Minibinder design against a Streptomyces Knr4/Smi1-like protein

The target is a Knr4/Smi1-like domain-containing protein from Streptomyces, and the sequence used may be a single domain of it. Its site is built largely from loops, with parts of neighboring helices and strands, and mixes acidic and aromatic side chains.

Target sequence: MYKELITRYAGGVDIAFSAPVTEGALSEAAKALGHPVPHDLASVLRESDGIVGEYGYHLVSPLETIVQRNLELRSSYSELYMAFDQLLFFSDITGNGDLFGTVLVPGQFHQVFFWDHESDSRRWAAPSIAEFMERWLTGVIEEQLDC

Starting binder, 69 residues: SEDVRRLIEEAREALEEAERFDSPEAMLVVLSLRKFLRWAERHRDHLDKVAPFVERISRTLRERVRALR

Structure prediction before any mutation:
């Protein structure tokens, strides 16, 4: 389902898929993160463990990368940034240090936010991961965020 | 530290190179490098605490400059 959506919007160019994550990997990730992997993100990862776009950056990062990067951000950066406890970053597709993530607030787990690493701004980007991917691949989100 | 200082200097060199190109991708890379370098200057006293982040962005942007060639 997600692969078909992405292939349609990308025209098959500059997008690469990987083998799906296992349920065991999702369970271990949830244990490490201290919360479940959000349902929609898990659904994408069950189709492909990461989705590679331009220059090898990830429209959706591999699960292991998602875990490692979020734990790093949550544990080490309090002198520079507000807390990251309510975000789970899953994409570095801009290729400049900015990230997209889901919101870890009950009822809002589907919402996608853009994190600007320079200003620490947290701006709404899309109502779902599926919509985020469409907006990125069709150029809408880049114009919206000046990425 | 010397590693962080080196990564910042490499990004400055990449910016100078990227500024020589005249394409839409080059323009985006230049803006991203300027953004990174402003951020690095603002946080210069704390960069060692976030060295993995500095390394990842510096590497990412230098690779994008290399791709302009």
């Amino acid at each position: 389902m997600y692969k078909e959506l992405i292939t349609r919007y990308a025209g098959g160019v500059d997008i690469a898929f990987s083998a799906p994550v296992t349920e065991g990997a999702l369970s271990e990730a949830a244990k490490a993160l201290g919360h479940p992997v959000p349902h929609d993100l898990a659904s994408v990862l069950r189709e492909s463990d990461g989705i590679v776009g331009e220059y090898g950056y990830h429209l959706v990062s591999p699960l292991e990368t998602i875990v490692q990067r979020n734990l790093e951000l949550r544990s080490s950066y309090s002198e520079l940034y507000m807390a990251f406890d309510q975000l789970l970053f899953f994409s570095d597709i801009t290729g400049n240090g900015d990230l997209f993530g889901t919101v870890l607030v009950p009822g809002q787990f589907h919402q996608v936010f853009f994190w600007d690493h320079e200003s620490d701004s947290r701006r709404w980007a899309a109502p779902s991961i599926a919509e985020f991917m469409e907006r990125w691949l069709t150029g809408v989100i880049e114009e919206q965020l000046d990425c | 530290s010397e590693d962080v200082r080196r990564l910042i200097e490499e990004a400055r060199e990449a910016l100078e190179e990227a500024e020589r190109f005249d394409s839409p991708e080059a323009m985006l890379v230049v803006l991203s490098l300027r953004k990174f370098l402003r951020w690095a200057e603002r946080h210069r006293d704390h960069l060692d605490k976030v060295a993995p982040f500095v390394e990842r962005i510096s590497r990412t942007l230098r690779e994008r400059v290399r791709a302009l060639r």

The binder meets the target mainly through its second and third helices. Helix 2 faces the target's Asp98, Asp116, His117 and Glu118, while helix 3 runs from the target's Glu79 and Tyr77 toward its Gly95 and Tyr57. All structures and outcomes here are computed, with effects on binding inferred from scoring predicted complexes and nothing measured. Each trial changes binder residues in the baseline, the best design up to that point.

Trial 1. p.Glu25Arg + p.Ile57Val scores above the starting design and becomes the baseline. In helix 2, Glu25 packs against target Tyr55, whereas arginine hydrogen-bonds to it. In helix 3, the smaller valine keeps isoleucine's contact with target Gly97. The binder's Phe53 now also reaches Gly97, and its His46 reaches target Leu80. Trimming position 57 may let the helix settle closer, though neither change is tested alone.

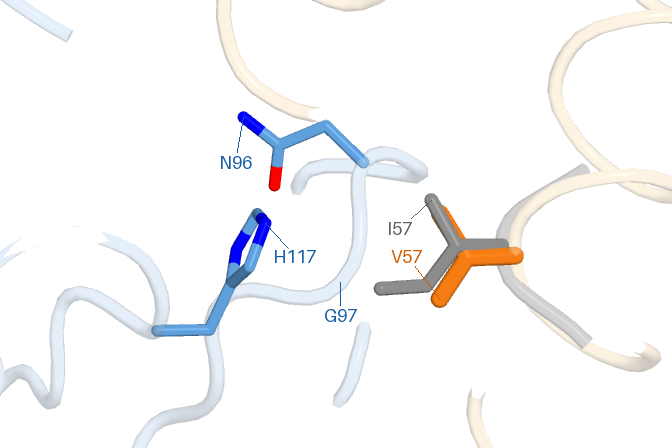
The p.Ile57Val change beside target Asn96, Gly97 and His117, with the old side chain gray, the new one orange and target residues blue. The close-ups each come from a single predicted structure, whose polar contacts are dashed; the discussion ignores those that don't recur across predictions.

Trial 2. p.Arg25Tyr + p.Phe53Gln is predicted to weaken binding greatly, and yields no reliable complex. In the baseline, Arg25 hydrogen-bonds to target Tyr55, and Phe53 of helix 3 lies against target Tyr77, Gly97, Trp115 and His117. A flexible, polar glutamine is a poor substitute for a ring in such aromatic surroundings, which makes it the likelier cause.

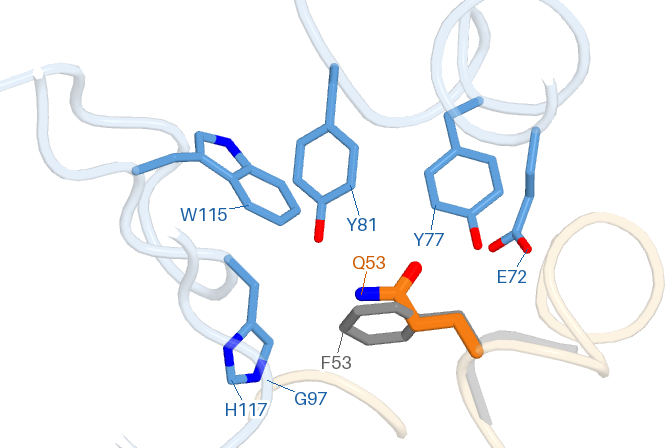
The p.Phe53Gln change, laid onto the baseline pose, near target Tyr77, Gly97, Trp115 and His117.

Trial 3. p.Arg56Lys + p.Leu61Ile scores far below the baseline, with no dependable placement on the target. Both positions are in helix 3, where Arg56 forms a salt bridge with target Glu72 and packs on target Arg69 despite their like charges, and Leu61 rests on target Asn96. Lysine lacks arginine's flat guanidinium group and isoleucine branches nearer the backbone, so shape may matter even when charge and hydrophobicity are kept.

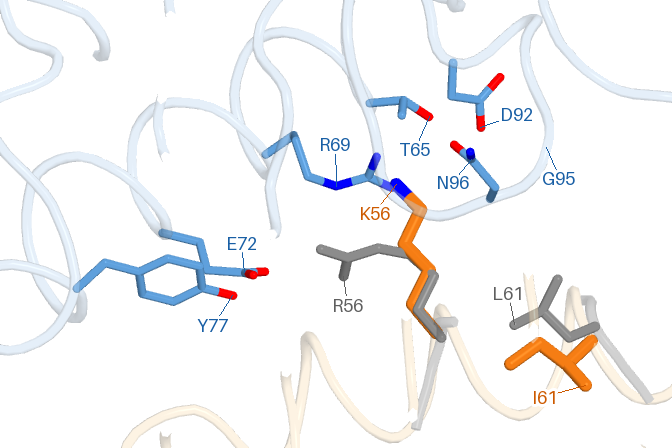
The p.Arg56Lys + p.Leu61Ile changes, overlaid on the baseline pose, with target Arg69, Glu72 and Asn96.

Trial 4. With p.Lys35Arg + p.His43Ser, the design is expected to be a much weaker binder, and its position is too uncertain to read contacts from. In the baseline's helix 2, Lys35 pairs with target Asp98 and Asp116 while packing on His117 and Glu118, and His43 covers target Leu80. Arginine may be too bulky for that acidic niche, or serine too short to cover the leucine.

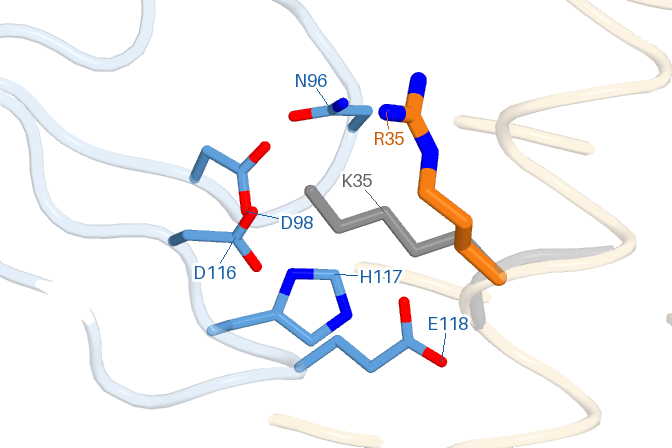
The p.Lys35Arg change, placed on the baseline pose, among target Asp98, Asp116, His117 and Glu118.

Trial 5. p.Arg42Gln + p.Lys49Arg scores well below the baseline, a large drop. Arg42 in helix 2 holds target Glu118 through a salt bridge and a hydrogen bond to its backbone, whereas the shorter, neutral glutamine only grazes it. At position 49 in helix 3, arginine reproduces lysine's packing and salt bridge with target Glu79. The contacts therefore point to the loss of Arg42.

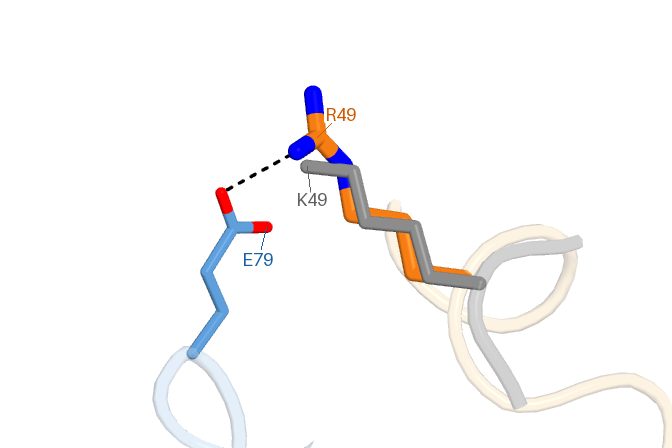
The p.Lys49Arg change next to target Glu79.

Trial 6. p.Arg25Glu + p.Thr60Ser is predicted to strengthen binding, and both changes are carried forward. Position 25 returns to glutamate, giving up its hydrogen bond and almost all contact with target Tyr55. In helix 3, Thr60 packs on target Tyr57 and Gly95, whereas serine hydrogen-bonds to Tyr57 and to the Gly95 backbone. Dropping the methyl group plausibly frees the hydroxyl to make these bonds. The binder's Arg64 meanwhile loses its own bond to Gly95 and gains packing on Tyr55.

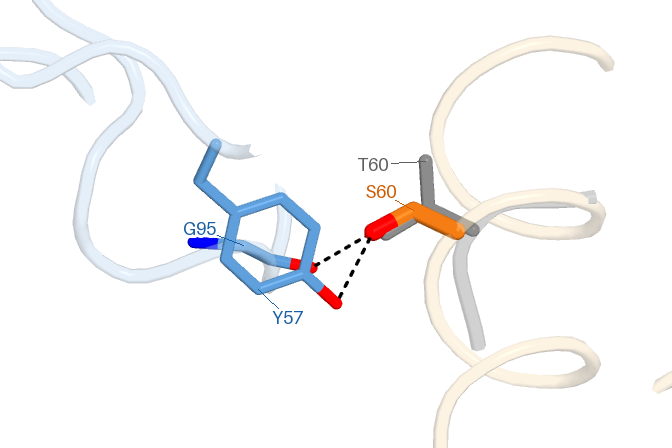
The p.Thr60Ser change with target Tyr57 and Gly95.

Trial 7. p.Lys35Glu + p.Leu61Pro is expected to give a far weaker binder, for which no credible pose emerges. Glutamate replaces Lys35's salt bridges with a negative charge aimed at target Asp98 and Asp116. Proline replaces the leucine that rests on target Asn96 and, lacking a backbone amide hydrogen, is likely to distort helix 3. Either could be enough.

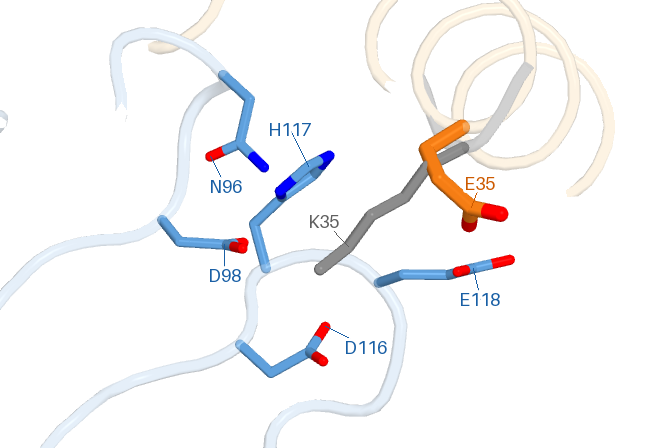
The p.Lys35Glu change, laid onto the baseline pose, facing target Asp98, Asp116 and Glu118.

Trial 8. p.Leu28Lys + p.Glu63Arg scores above the baseline and replaces it. Neither original residue makes a lasting contact with the target. Lys28 in helix 2 now forms a salt bridge with target Glu142, and Arg63 in helix 3 hydrogen-bonds to the backbone of target Tyr55. Long, positive side chains seem well suited to extending the interface on this acidic target, although their separate shares are unknown.

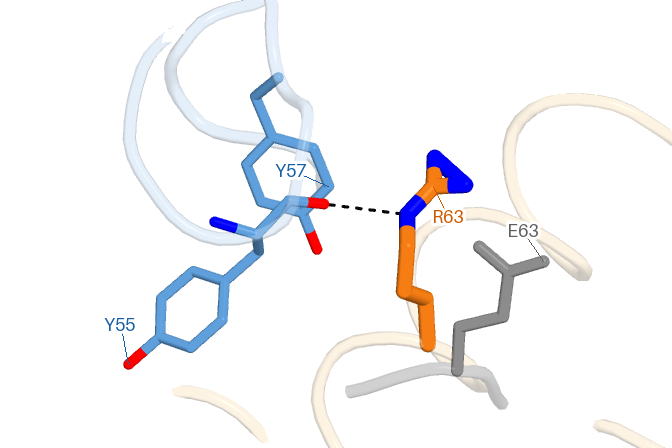
The p.Glu63Arg change near target Tyr55 and Tyr57.

Trial 9. p.Arg38His + p.Ser60Gln is predicted to weaken binding. Histidine at position 38 in helix 2 hardly reaches target Glu118, with which arginine forms a salt bridge. Gln60 keeps the backbone hydrogen bond to target Tyr57, but trades serine's other bonds for packing on Tyr57 and Gly95 and a hydrogen bond to target Asp92. That new bond apparently does not repay the combined losses.

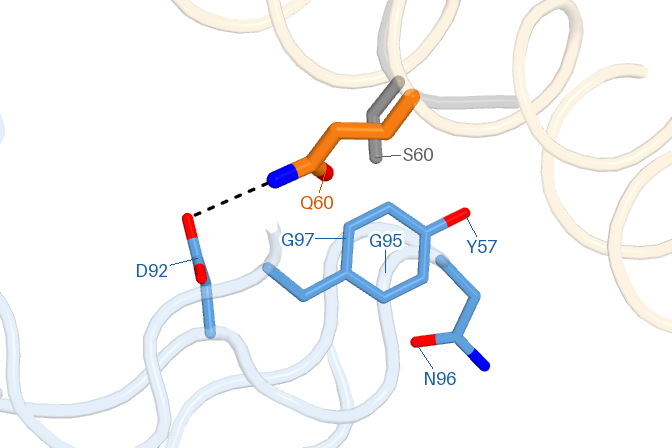
The p.Ser60Gln change among target Tyr57, Asp92 and Gly95.

Trial 10. For p.Leu61Trp + p.Arg64Glu, the design scores far below the baseline. Tryptophan loses leucine's contact with target Asn96 and finds no stable replacement. Further along helix 3, Glu64 packs on target Tyr55 and Tyr57 as arginine does, adding a hydrogen bond to Tyr57. However, the binder's Val57 leaves target Asn96 and Gly97, and its Ser60 loses a hydrogen bond to Tyr57. The large indole may disturb the seating of the helix, though the charge reversal could also contribute.

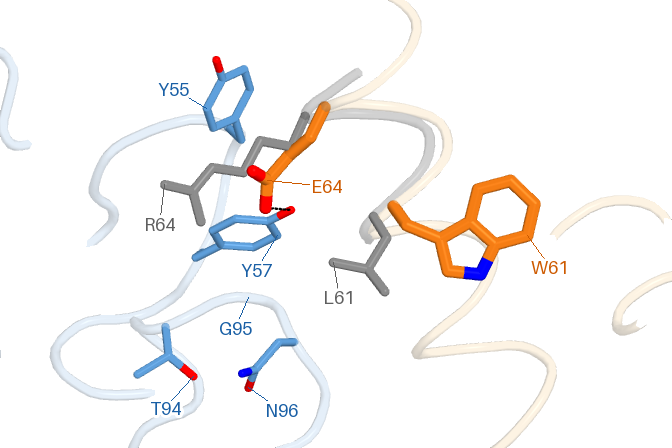
The p.Leu61Trp + p.Arg64Glu changes beside target Tyr55, Tyr57 and Asn96.

Trial 11. A large weakening of binding is predicted for p.His46Tyr + p.Leu61Phe. Position 46 lies in the loop between helices 2 and 3, where tyrosine keeps histidine's packing on target Glu79 and Leu80 but loses its hydrogen bond to Glu79. Phe61 still touches target Asn96, as leucine does. These modest differences do not fully explain so large a drop.

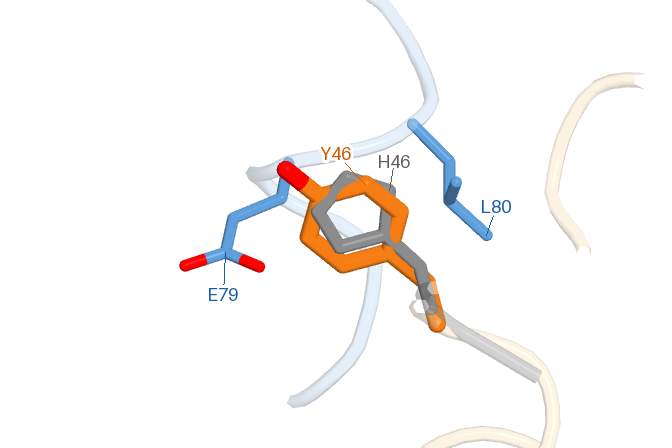
The p.His46Tyr change with target Glu79 and Leu80.

Trial 12. p.Phe36Asp + p.Ala67Leu scores far below the baseline, and the binder shifts on the target. Phe36 in helix 2 only brushes target His117, while aspartate hydrogen-bonds to it. Leu67 in helix 3 loses alanine's packing on target Tyr55. Also gone are the binder's Trp39 contact with target Leu80, its His46 bond to Glu79 and its Val57 contact with Gly97. Phe36 may support the binder's own fold, or leucine may not fit beside Tyr55.

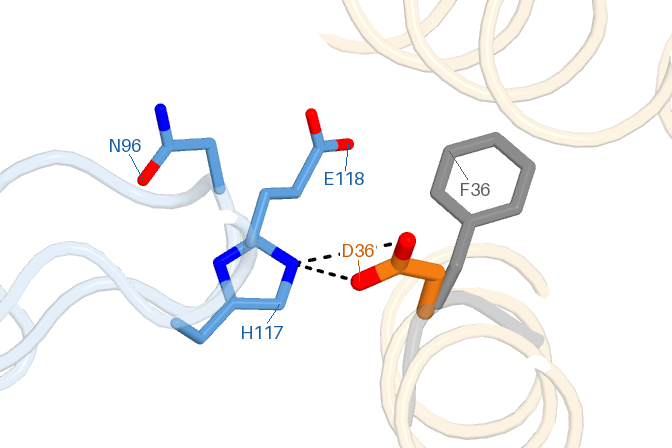
The p.Phe36Asp change, with the baseline binder laid onto the new pose, near target Asn96, His117 and Glu118.

Trial 13. p.Lys28Pro + p.Arg56Glu is expected to make a much weaker binder, again with a displaced pose. The salt bridges from Lys28 to target Glu142 and from Arg56 to target Glu72 disappear, and neither replacement keeps a consistent contact. The binder's Phe53 also leaves target Trp115, and its Val57 leaves Asn96. Glutamate might seem a good partner for target Arg69, but no such pair forms. Repulsion from Glu72 and a proline in helix 2 are both plausible causes.

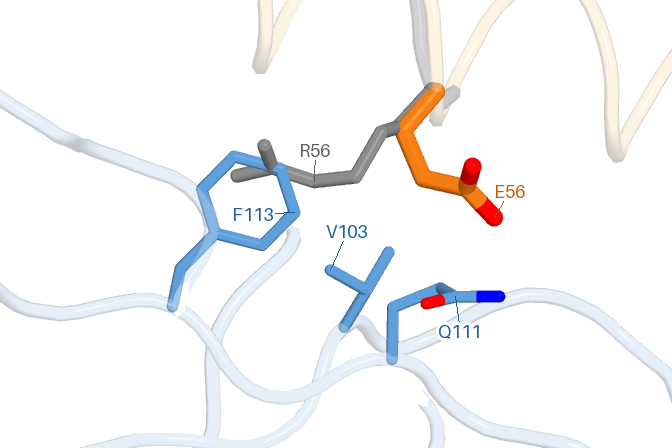
The p.Arg56Glu change, with the baseline binder laid onto the new pose, alongside target Val103, Gln111 and Phe113.

Trial 14. p.Phe53His + p.Arg63Tyr scores below the baseline. His53 retains packing on target Tyr77 and Gly97 but loses Trp115 and His117, suggesting that a smaller, more polar ring fills this space only partly. Tyr63 packs on target Tyr55 in place of arginine's hydrogen bond to its backbone, so both positions give something up.

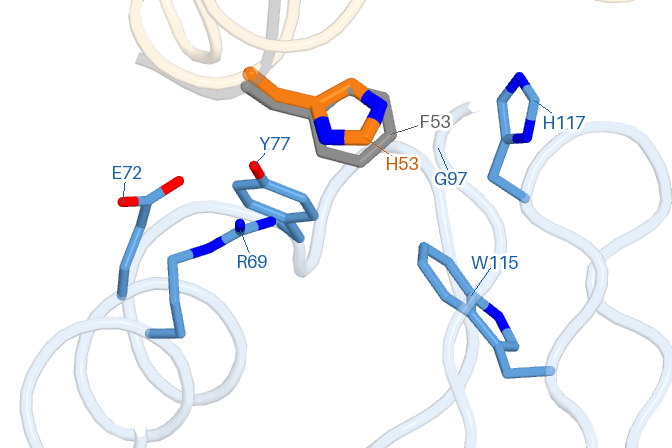
The p.Phe53His change among target Tyr77, Gly97, Trp115 and His117.

Trial 15. Binding is predicted to weaken with p.Arg63Glu + p.Arg64Leu. Glu63 gives up the bond to the target's Tyr55 backbone and merely skims Tyr57, while Leu64 preserves arginine's packing on both tyrosines. The binder's Val57 loses target Asn96, although its Ser32 gains a hydrogen bond there. The result fits a useful role for Arg63, or for positive charge at this end of helix 3.

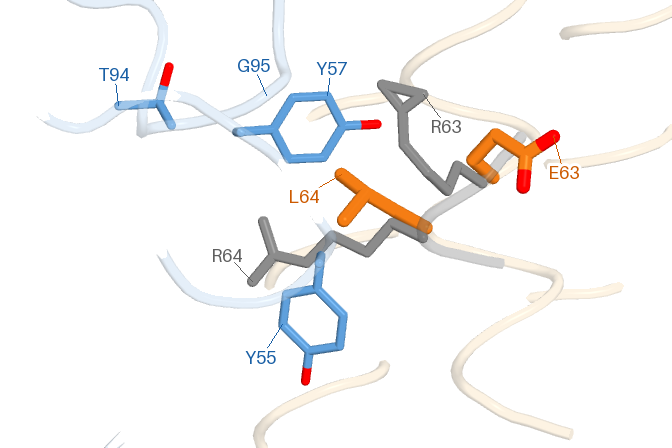
The p.Arg63Glu + p.Arg64Leu changes near target Tyr55 and Tyr57.

Trial 16. p.Phe36Met + p.Leu61Ile is expected to be a weaker binder than the baseline. Local contacts are unchanged, with Met36 at the fringe of target His117 and Ile61 on target Asn96. The losses lie farther off: the binder's Trp39 and Val50 leave target Leu80, and its Lys49 no longer packs on Glu79. This suggests an indirect effect through helix packing. Since Ile61 permits a pose here, Lys56 becomes more suspect in trial 3, though the baselines differ.

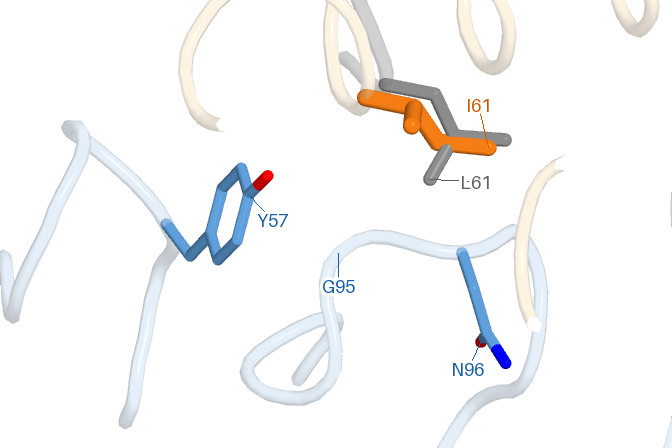
The p.Leu61Ile change beside target Tyr57, Gly95 and Asn96.

Trial 17. p.Trp39Gln + p.Val57Asp scores far below the baseline and gives no trustworthy arrangement of the complex. Trp39 in helix 2 packs on target Leu80, His117 and Glu118 and hydrogen-bonds to Tyr81, a span that glutamine probably cannot cover. Aspartate puts a charge where Val57 lies against target Asn96 and Gly97, likely at a cost in lost solvation.

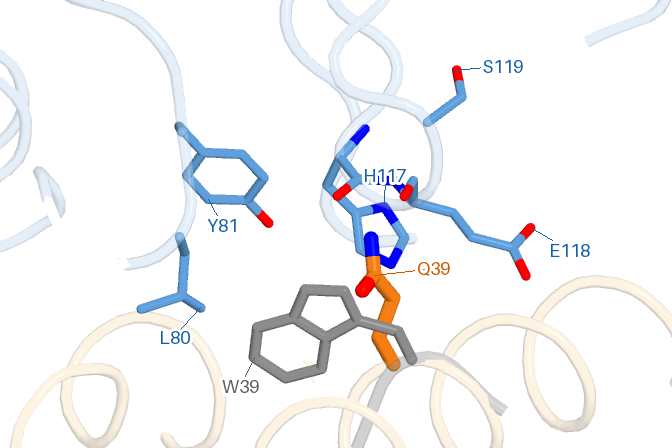
The p.Trp39Gln change, overlaid on the baseline pose, with target Leu80, Tyr81, His117 and Glu118.

The best design overall comes from trial 8 and carries p.Leu28Lys + p.Ile57Val + p.Thr60Ser + p.Glu63Arg. It scores far above the starting design, and its interface is predicted with confidence.

Final sequence: SEDVRRLIEEAREALEEAERFDSPEAMKVVLSLRKFLRWAERHRDHLDKVAPFVERVSRSLRRRVRALR

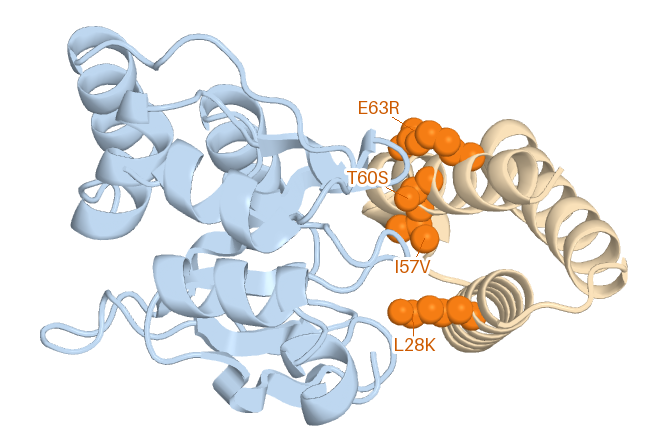
The whole final complex, with the target pale blue, the binder pale orange and side chains that differ from the start as orange spheres.

Because the changes come in pairs, preferences at single positions remain inferences. The predictions favor an aromatic center, with the binder's Trp39 across target Leu80, Tyr81 and His117, and its Phe53 against Tyr77 and Trp115. Around it they favor positive side chains meeting the target's acids: Lys28 with Glu142, Lys35 with Asp98 and Asp116, Arg38 and Arg42 with Glu118, Lys49 with Glu79, and Arg56 with Glu72. The binder's His43 and His46 cover target Leu80, with His46 also bonding to Glu79.

Where helix 3 crosses the target's Gly95 to Gly97 loop, the predictions favor a small hydrophobic valine at 57, a compact hydrogen-bonding serine at 60 and leucine at 61. Beyond these, the binder's Arg63, Arg64 and Ala67 engage target Tyr55. The changes to avoid are acids at binder positions 35, 56 and 57, prolines within the helices, polar replacements for the central aromatics and large rings at 61. Even conservative swaps at 35, 36, 56 and 61 appear only in designs that score below their baseline, so matching the shape of a side chain may matter as much as matching its chemistry.